Changing an antibody against an ArsR-type protein

An arginine on a strand of the target, an HTH arsR-type domain-containing protein, stands out at this site: the starting antibody Fv holds it by both its charged side chain and its backbone. All structures and binding changes here are computed predictions, not experimental observations.

Target sequence: MFRLLIKVGPEGMLAGEIGDALGVKQNTMSANLSVLTHAGLIRNLREGRSIRYFADMDGVRVLLQFLMEDCCGGRKEMCQPIIEEIACAC

Starting binder: VH: EVKLEESGGGLVQPGGSMKLSCAASGFTFSKVSMDWVRQSPEKGLEWVAEIFSKSKNYAIHYAESVKGRFTVSRDDSKSSVYLQMNSLRAEDTGIYYCSGITLQYWGQGTLVTVSA VL: QVVLTQSPGIMSASPGEKVTITCSASSSVDQLYWFQQKPGTSPKLWIYSTSNLMSGVPARFRGSGSGTSYSLTISRMEAEDAATYYCQQSSYDYITFGGGTKLEIK

Folding the sequences together gives this model.
């Protein structure tokens, strides 16, 4: 779900489009969208009678910064190989 | 990057006509709704029209103040939205913005002046 | 049609002051949106779905309300917050904006 919104880009997706793309039930989809919204990883905006969902890349950045800060415990040497491995995947 | 660029504004007499264009790039234009919003010192921001994507059968809504005089259209092959303005009045004077993706992205605006 | 009435129309605030801008709807709306506009620039979506800040919006901003009564609050005014703020609704088959609130720094 979240990775789908990242791949789509700035136009986002309507709730129905997300459900169709993933083949999931409405209640499961609504619960997942609610969790991602509260985590600050997605945004939702009204489009007519529908809701359009977007990835929030600043929310992702803040989450990654928080995780890296705690994971390192102030020891960059322990986290540097992980950072380099993730960067090379690009 | 999302980019919206309006064109076609200028000076027109009351009762005249004018067509505005908005060229879009940086996203899949055919999947999203597009809006025209105008601004004047007297009224501030005023929504004018909205045209939905193909998935919504290109549904169109107009503000009451322009209904019957303005026609919004889109050409997905050119990633463009248009506003045909007829029977123009002094109160239609303002900066016309093209806005898209649920009013998140805005062009710089094009000035329309309706004056005798 | 739903009319959005903003109050005040113009106000000034000193740095560090708490600012509250209100938006009253003539009929109930389900969510409210706020835009910030500085002179010579296009409006920017600032707060979406009543209370959620757009990316890059300082945490001193807060949106709240329900039904017919909504507000935008700045906990501590800063010079960069001087702008015109518009509320916006789309709960029906049309979009309306409030008349705007011009916020000036003293």
């Amino acid at each position: 779900m979240f990775r789908l919104l990242i791949k789509v880009g700035p136009e986002g997706m309507l709730a129905g489009e997300i459900g169709d793309a993933l083949g999931v039930k409405q209640n499961t989809m609504s619960a997942n969208l609610s969790v991602l919204t509260h985590a600050g990883l997605i945004r939702n905006l009204r489009e007519g009678r529908s809701i359009r969902y977007f990835a929030d890349m600043d929310g992702v950045r803040v989450l990654l910064q928080f995780l890296m800060e705690d994971c390192c415990g102030g020891r960059k040497e322990m986290c540097q190989p992980i950072i380099e491995e993730i960067a090379c995947a690009c | 990057e999302v980019k919206l660029e309006e064109s076609g504004g200028g000076l027109v007499q009351p009762g005249g006509s004018m067509k505005l264009s908005c060229a879009a790039s940086g996203f899949t234009f055919s999947k999203v709704s597009m809006d025209w919003v105008r601004q004047s010192p007297e009224k501030g921001l005023e929504w004018v029209a909205e045209i939905f994507s193909k998935s919504k059968n290109y549904a169109i809504h107009y503000a009451e103040s322009v209904k019957g005089r303005f026609t919004v259209s889109r050409d997905d092959s050119k990633s463009s939205v248009y506003l045909q303005m007829n029977s123009l009045r002094a109160e239609d004077t303002g900066i016309y913005y093209c806005s898209g993706i649920t009013l998140q992205y805005w062009g710089q605006g094009t000035l329309v002046t309706v004056s005798a | 049609q739903v009319v959005l009435t903003q109050s005040p129309g113009i106000m000034s605030a000193s740095p560090g002051e708490k600012v509250t801008i209100t938006c009253s709807a003539s009929s109930s709306v389900d969510q409210l949106y706020w835009f910030q506009q500085k002179p010579g620039t296009s409006p920017k979506l600032w707060i979406y779905s009543t209370s959620n800040l757009m990316s890059g919006v300082p945490a001193r901003f807060r949106g709240s309300g329900s039904g017919t009564s909504y507000s935008l609050t700045i906990s501590r005014m800063e010079a960069e917050d001087a702008a015109t703020y518009y509320c916006q609704q789309s709960s029906y088959d049309y979009i309306t904006f409030g008349g705007g609130t011009k916020l000036e720094i003293k």

Numbering runs sequentially along each chain and follows no antibody scheme. Binder residues are marked heavy or light. That arginine, target R46, lies in a stretch from R43 to F54 that forms most of the site, with P10 and E11 in a loop and G16, E17, D20 and D58 in helices. Each mutant is made from, and compared with, the template, meaning the best design so far.

1. If the binder carries light M54V, is it predicted to bind more strongly? No, it is predicted to weaken. Light M54, in CDR-L2, rests against target R43, whereas the valine mutant has no reliable modelled pose. A long, flexible methionine can lie along an arginine's hydrocarbon stem, and short, branched valine may fit that space less well. The starting design remains the template.

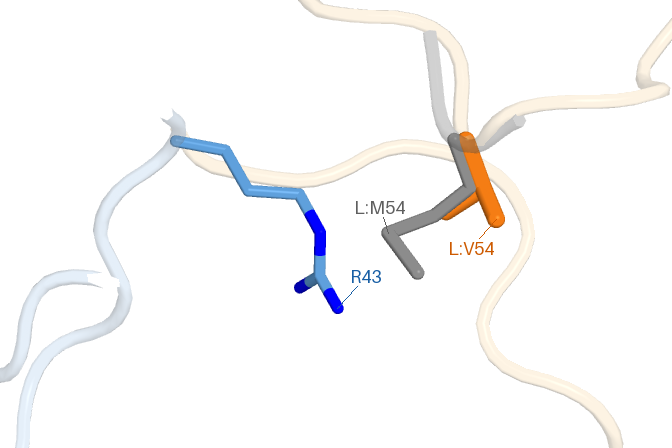
Light M54V beside target R43, with the old side chain gray, the new one orange and the target's residues blue. In every panel, a dashed line is a polar contact in that particular model; a bond that most other predictions lack is treated as absent in the text.

2. Is heavy Y105T + light D30T + light Y33S predicted to be beneficial, detrimental or neutral? Detrimental. In the template's CDR-L1, light D30 forms a salt bridge with target R46, while light Y33 lies against target L45 and hydrogen-bonds to the R46 backbone. Heavy Y105, in CDR-H3, only grazes target P10. The mutant cannot be placed with confidence. Removing both a charge and a ring near R46 is a plausible cause, but no single change can be blamed.

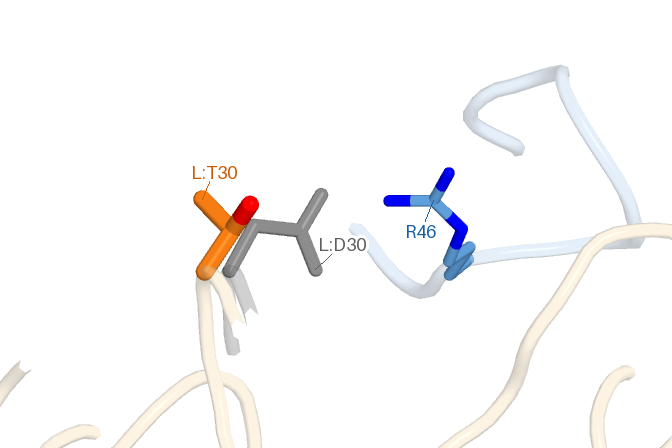
Light D30T near target R46, with the mutant laid onto the earlier design's pose.

3. Would swapping the template for heavy S55R + heavy L103R improve predicted binding? Yes, it is an improvement. Heavy S55, in CDR-H2, hardly reaches target E17. Arginine there lies against E17, hydrogen-bonds to the backbone of target G16 and forms a salt bridge with target D20, so a long, positive side chain seems suited to this acidic helix. In CDR-H3, heavy L103 has no lasting contact and heavy R103 merely brushes target R46. Light S55 stops packing against target D58. The contacts point to heavy R55, though the changes are not tested separately. Both enter the template.

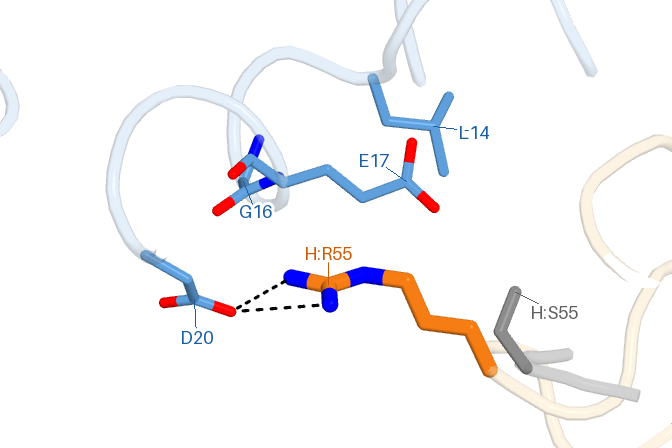
Heavy S55R with target L14, G16, E17 and D20.

4. Does heavy V32D strengthen predicted binding? No, it weakens it greatly. Heavy V32, in CDR-H1, sits against target E11, and with aspartate no dependable pose emerges. The change puts a negative charge beside a glutamate, with target E47 also nearby, so repulsion and the loss of a nonpolar contact are likely costs.

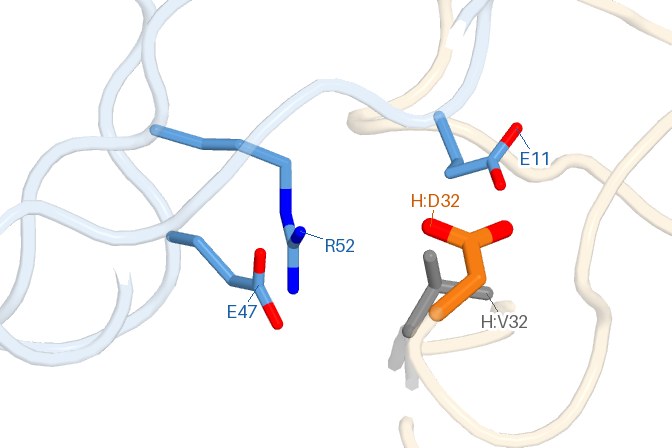
Heavy V32D with target E11, E47 and R52.

5. Would the prediction call heavy V32Y beneficial, detrimental or neutral? Strongly detrimental. Valine's contact with target E11 again gives way to an uncertain pose. Tyrosine carries no charge but is much bulkier, and probably crowds the space between the E11 loop and target R52. Together, these mutants suggest that the position needs something both small and uncharged, so heavy V32 stays.

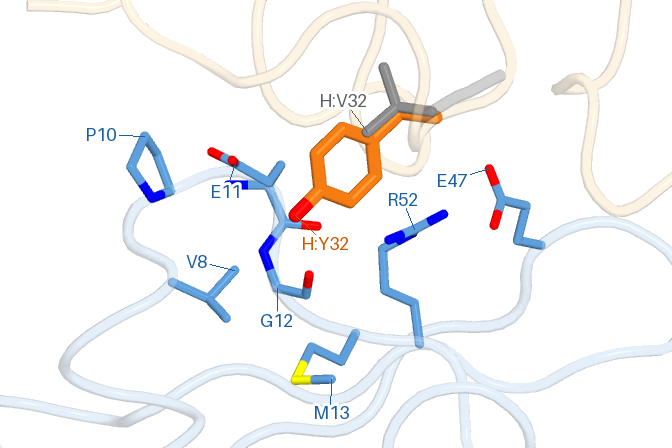
Heavy V32Y, laid onto the earlier design's pose, with target V8, P10, E11, G12, M13, E47 and R52.

6. Would heavy K56F be an improvement on the template? No, it is a predicted setback. Heavy K56, in CDR-H2, hydrogen-bonds to target S50. Phenylalanine cannot make that bond and settles against target L14 instead. The new hydrophobic contact apparently does not repay the loss of the polar one, or of a positive charge near the acidic helix.

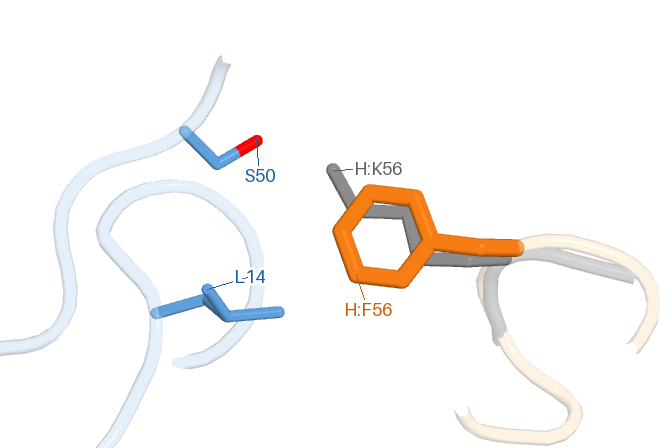
Heavy K56F with target L14 and S50.

7. With heavy E50R + heavy Q104E, is binding expected to get stronger? No, it is expected to weaken. In CDR-H3, heavy Q104 hydrogen-bonds to target R43 and lies against target L45 and F54. Glutamate makes a salt bridge with R43 but gives up that packing. In CDR-H2, heavy E50 skims target E47, and its replacement only skims target G48.

The effects spread. Light L45 now meets target L45, and light Y92 meets target G48 and R49. However, heavy S33 loses its backbone hydrogen bond to E47, heavy T102 leaves target R52, and light S49 loses its bond to the backbone of target N44. The new salt bridge seems not to compensate for this rearrangement, which either change might cause.

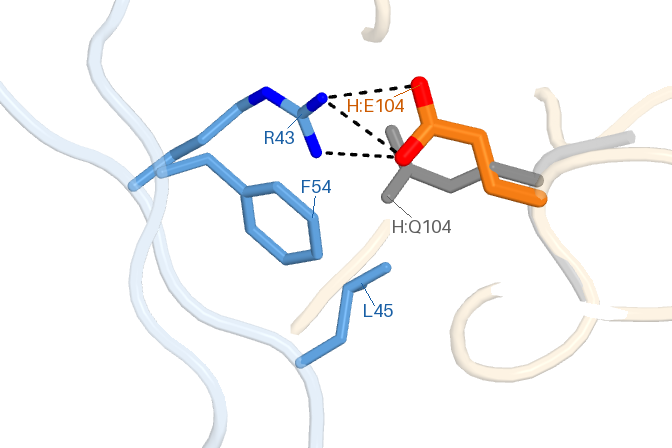
Heavy Q104E with target R43, L45 and F54.

8. Is the computed effect of heavy R55W beneficial, detrimental or neutral? Detrimental. Tryptophan spreads over target L14, G16, E17 and D20, but lacks arginine's salt bridge to D20 and hydrogen bond to the G16 backbone. Elsewhere, light L45 gains contact with target L45, while the backbone bond from heavy S33 to target E47 disappears. This single change suggests that the helix rewards charge and hydrogen bonding more than coverage. The template keeps heavy R55.

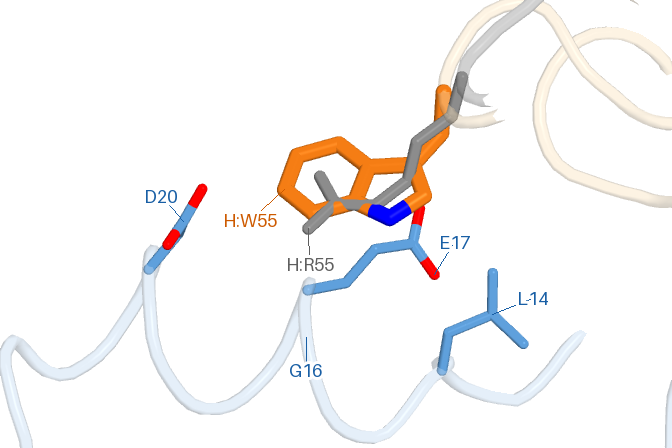
Heavy R55W with target L14, G16, E17 and D20.

9. Would replacing the template with the light S91R mutant improve predicted binding? Yes, it would. Serine and arginine at this CDR-L3 position both make only glancing contact with target R46, so the contacts do not explain the gain. Light R91 joins the template.

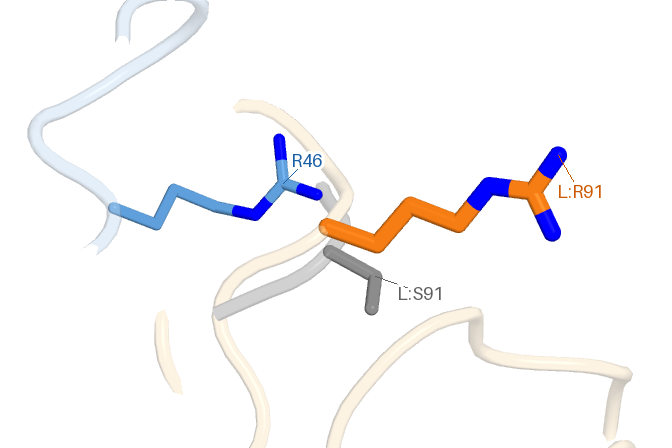
Light S91R near target R46.

10. If the binder carries heavy F52I + light M54I + light S90W, does predicted binding tighten? No, it becomes much weaker. In the template, heavy F52 of CDR-H2 covers target E47 and G48, light M54 leans on target R43, and light S90 of CDR-L3 lightly touches target R46 and G48. The mutant has no trustworthy pose. Isoleucine lacks the flat ring that can lie over a glycine, tryptophan may be too large for serine's place, and light M54 again becomes a branched residue. Any of these could contribute.

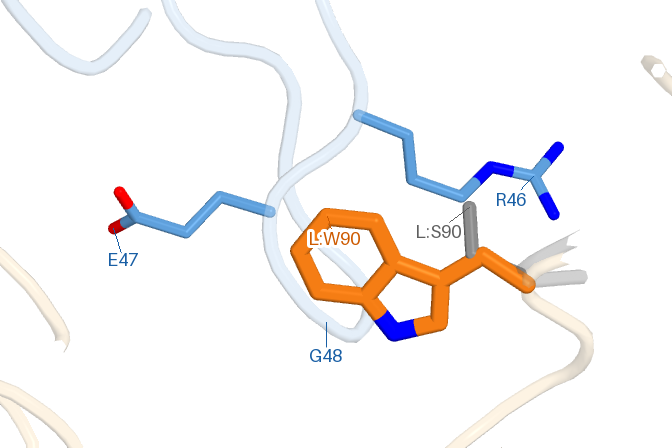
Light S90W with target R46, E47 and G48.

11. Is heavy S33I + light L53M expected to be beneficial, detrimental or neutral? Severely detrimental. Heavy S33, in CDR-H1, sits against target E47 and hydrogen-bonds to it through both backbone and side chain. Light L53, in CDR-L2, makes no consistent contact. The mutant's placement is uncertain. Bulky isoleucine may obstruct the close approach of E47, though an indirect effect of the light-chain change cannot be excluded.

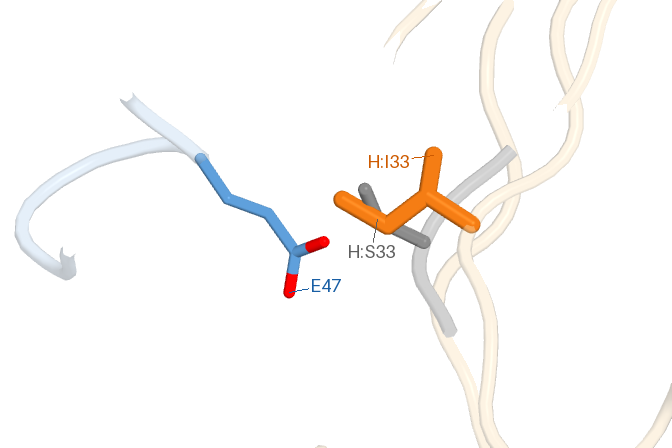
Heavy S33I beside target E47.

12. Would the heavy S33A mutant improve on the template? Yes, it is a predicted improvement. Alanine gives up serine's side-chain hydrogen bond to target E47 but keeps the backbone bond and the packing, and heavy R55 gains packing against target G16. The hydroxyl therefore appears dispensable. Considering the isoleucine mutant too, what probably matters is a side chain small enough to let E47 reach the backbone. Heavy A33 is carried forward.

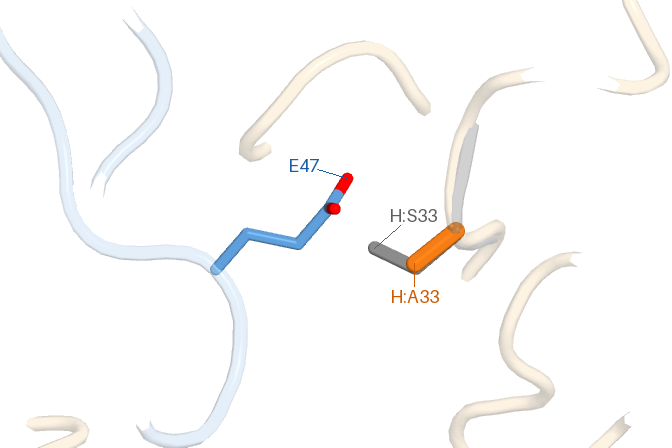
Heavy S33A beside target E47.

13. Does light S49Y + light D93Y make modelled binding stronger? No, it makes it far weaker. Light S49, in CDR-L2, hydrogen-bonds to the backbone of target N44, and light D93, in CDR-L3, forms a salt bridge with target R49. With tyrosine at both positions, no convincing pose is found. Crowding near the strand and loss of the charge pair are both plausible, and this mutant cannot separate them.

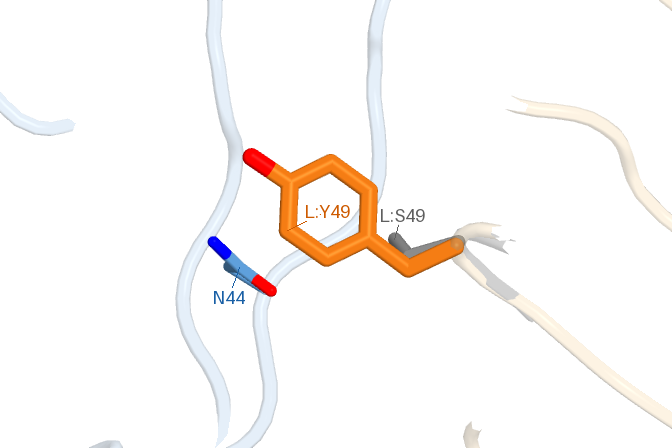
Light S49Y near target N44, with the mutant laid onto the earlier design's pose.

14. Does heavy T102N + heavy Y105T come out as beneficial, detrimental or neutral in the prediction? Detrimental. Both changes are in CDR-H3. Heavy T102 nestles against target L45, E47 and R52, whereas asparagine packs only against L45 and hydrogen-bonds to E47. Heavy T105 loses tyrosine's faint contact with target P10. Light M54 regains contact with target R43, but heavy A33 loses its backbone bond to E47. Asparagine may draw E47 away from that backbone, although heavy Y105T appears only in weaker mutants and may share the blame.

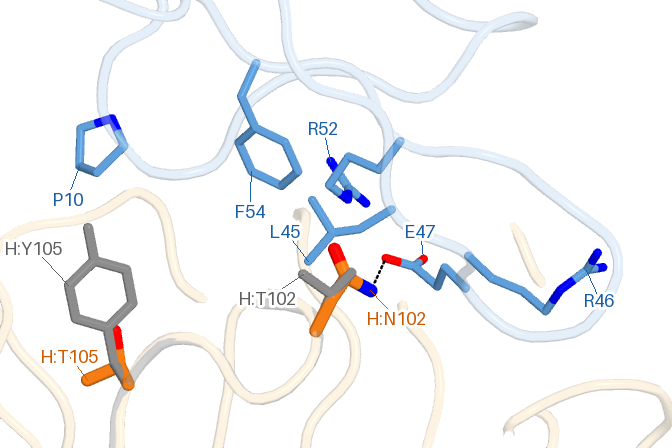
Heavy T102N + heavy Y105T with target P10, L45, R46, E47, R52 and F54.

15. Would exchanging the template for heavy T28L + light Y33H + light S90N improve predicted binding? Yes, it is a step forward. In CDR-H1, heavy L28 loses threonine's side-chain hydrogen bond to target E11 but retains the backbone bond and packing. Light H33 only brushes target L45 and drops tyrosine's bond to the backbone of target R46. Meanwhile light N90, where serine made only slight contact, hydrogen-bonds to R46 through its own backbone and also bonds to the R46 backbone.

Light Q31 now packs against R46 as well, while heavy T102 leaves target R52 and light S49 loses its bond to the target N44 backbone. The hold on R46 seems to shift toward CDR-L3, but no change can take the credit alone. All three are kept.

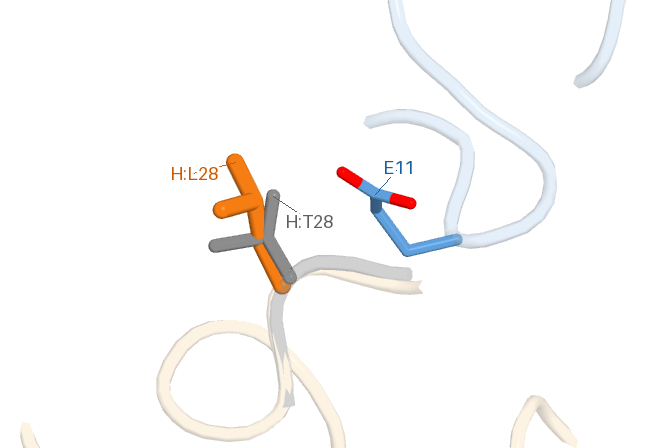
Heavy T28L beside target E11.

This last mutant is the best design overall, with a confidently modelled interface and far better predicted binding than the start. It carries heavy T28L + S33A + S55R + L103R and light Y33H + S90N + S91R.

Final binder: VH: EVKLEESGGGLVQPGGSMKLSCAASGFLFSKVAMDWVRQSPEKGLEWVAEIFSKRKNYAIHYAESVKGRFTVSRDDSKSSVYLQMNSLRAEDTGIYYCSGITRQYWGQGTLVTVSA VL: QVVLTQSPGIMSASPGEKVTITCSASSSVDQLHWFQQKPGTSPKLWIYSTSNLMSGVPARFRGSGSGTSYSLTISRMEAEDAATYYCQQNRYDYITFGGGTKLEIK

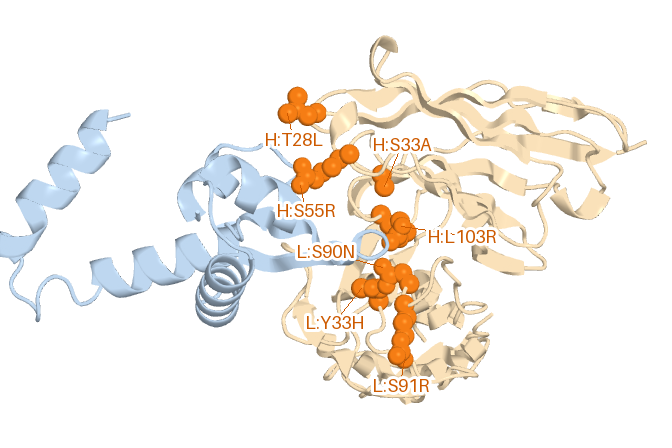
The whole final complex, with the target pale blue, the binder pale orange and the side chains that differ from the start as orange spheres.

What does this target want from a binder? The predictions favor opposite charges at the edges of the site: heavy R55 for target D20, light D30 for target R46 and light D93 for target R49. They favor small, uncharged heavy V32 and A33 near target E11 and E47, with the backbone bond to E47 intact. The best design also packs heavy F52 over target G48, heavy I101 against target P10 and F54, and heavy T102 and light Y48 against target L45. Polar heavy K56, heavy Q104 and light N90 bond to target S50, R43 and R46, respectively.

The predictions argue against bulk or negative charge at heavy V32, aromatic replacements for heavy R55 or K56, and valine for light M54. Less certainly, since those changes come in combinations, they also disfavor large residues at heavy position 33 and light positions 49 and 90. An added salt bridge or broader packing is not enough to improve predicted binding in the mutants where E47 loses its bond to the heavy-chain backbone.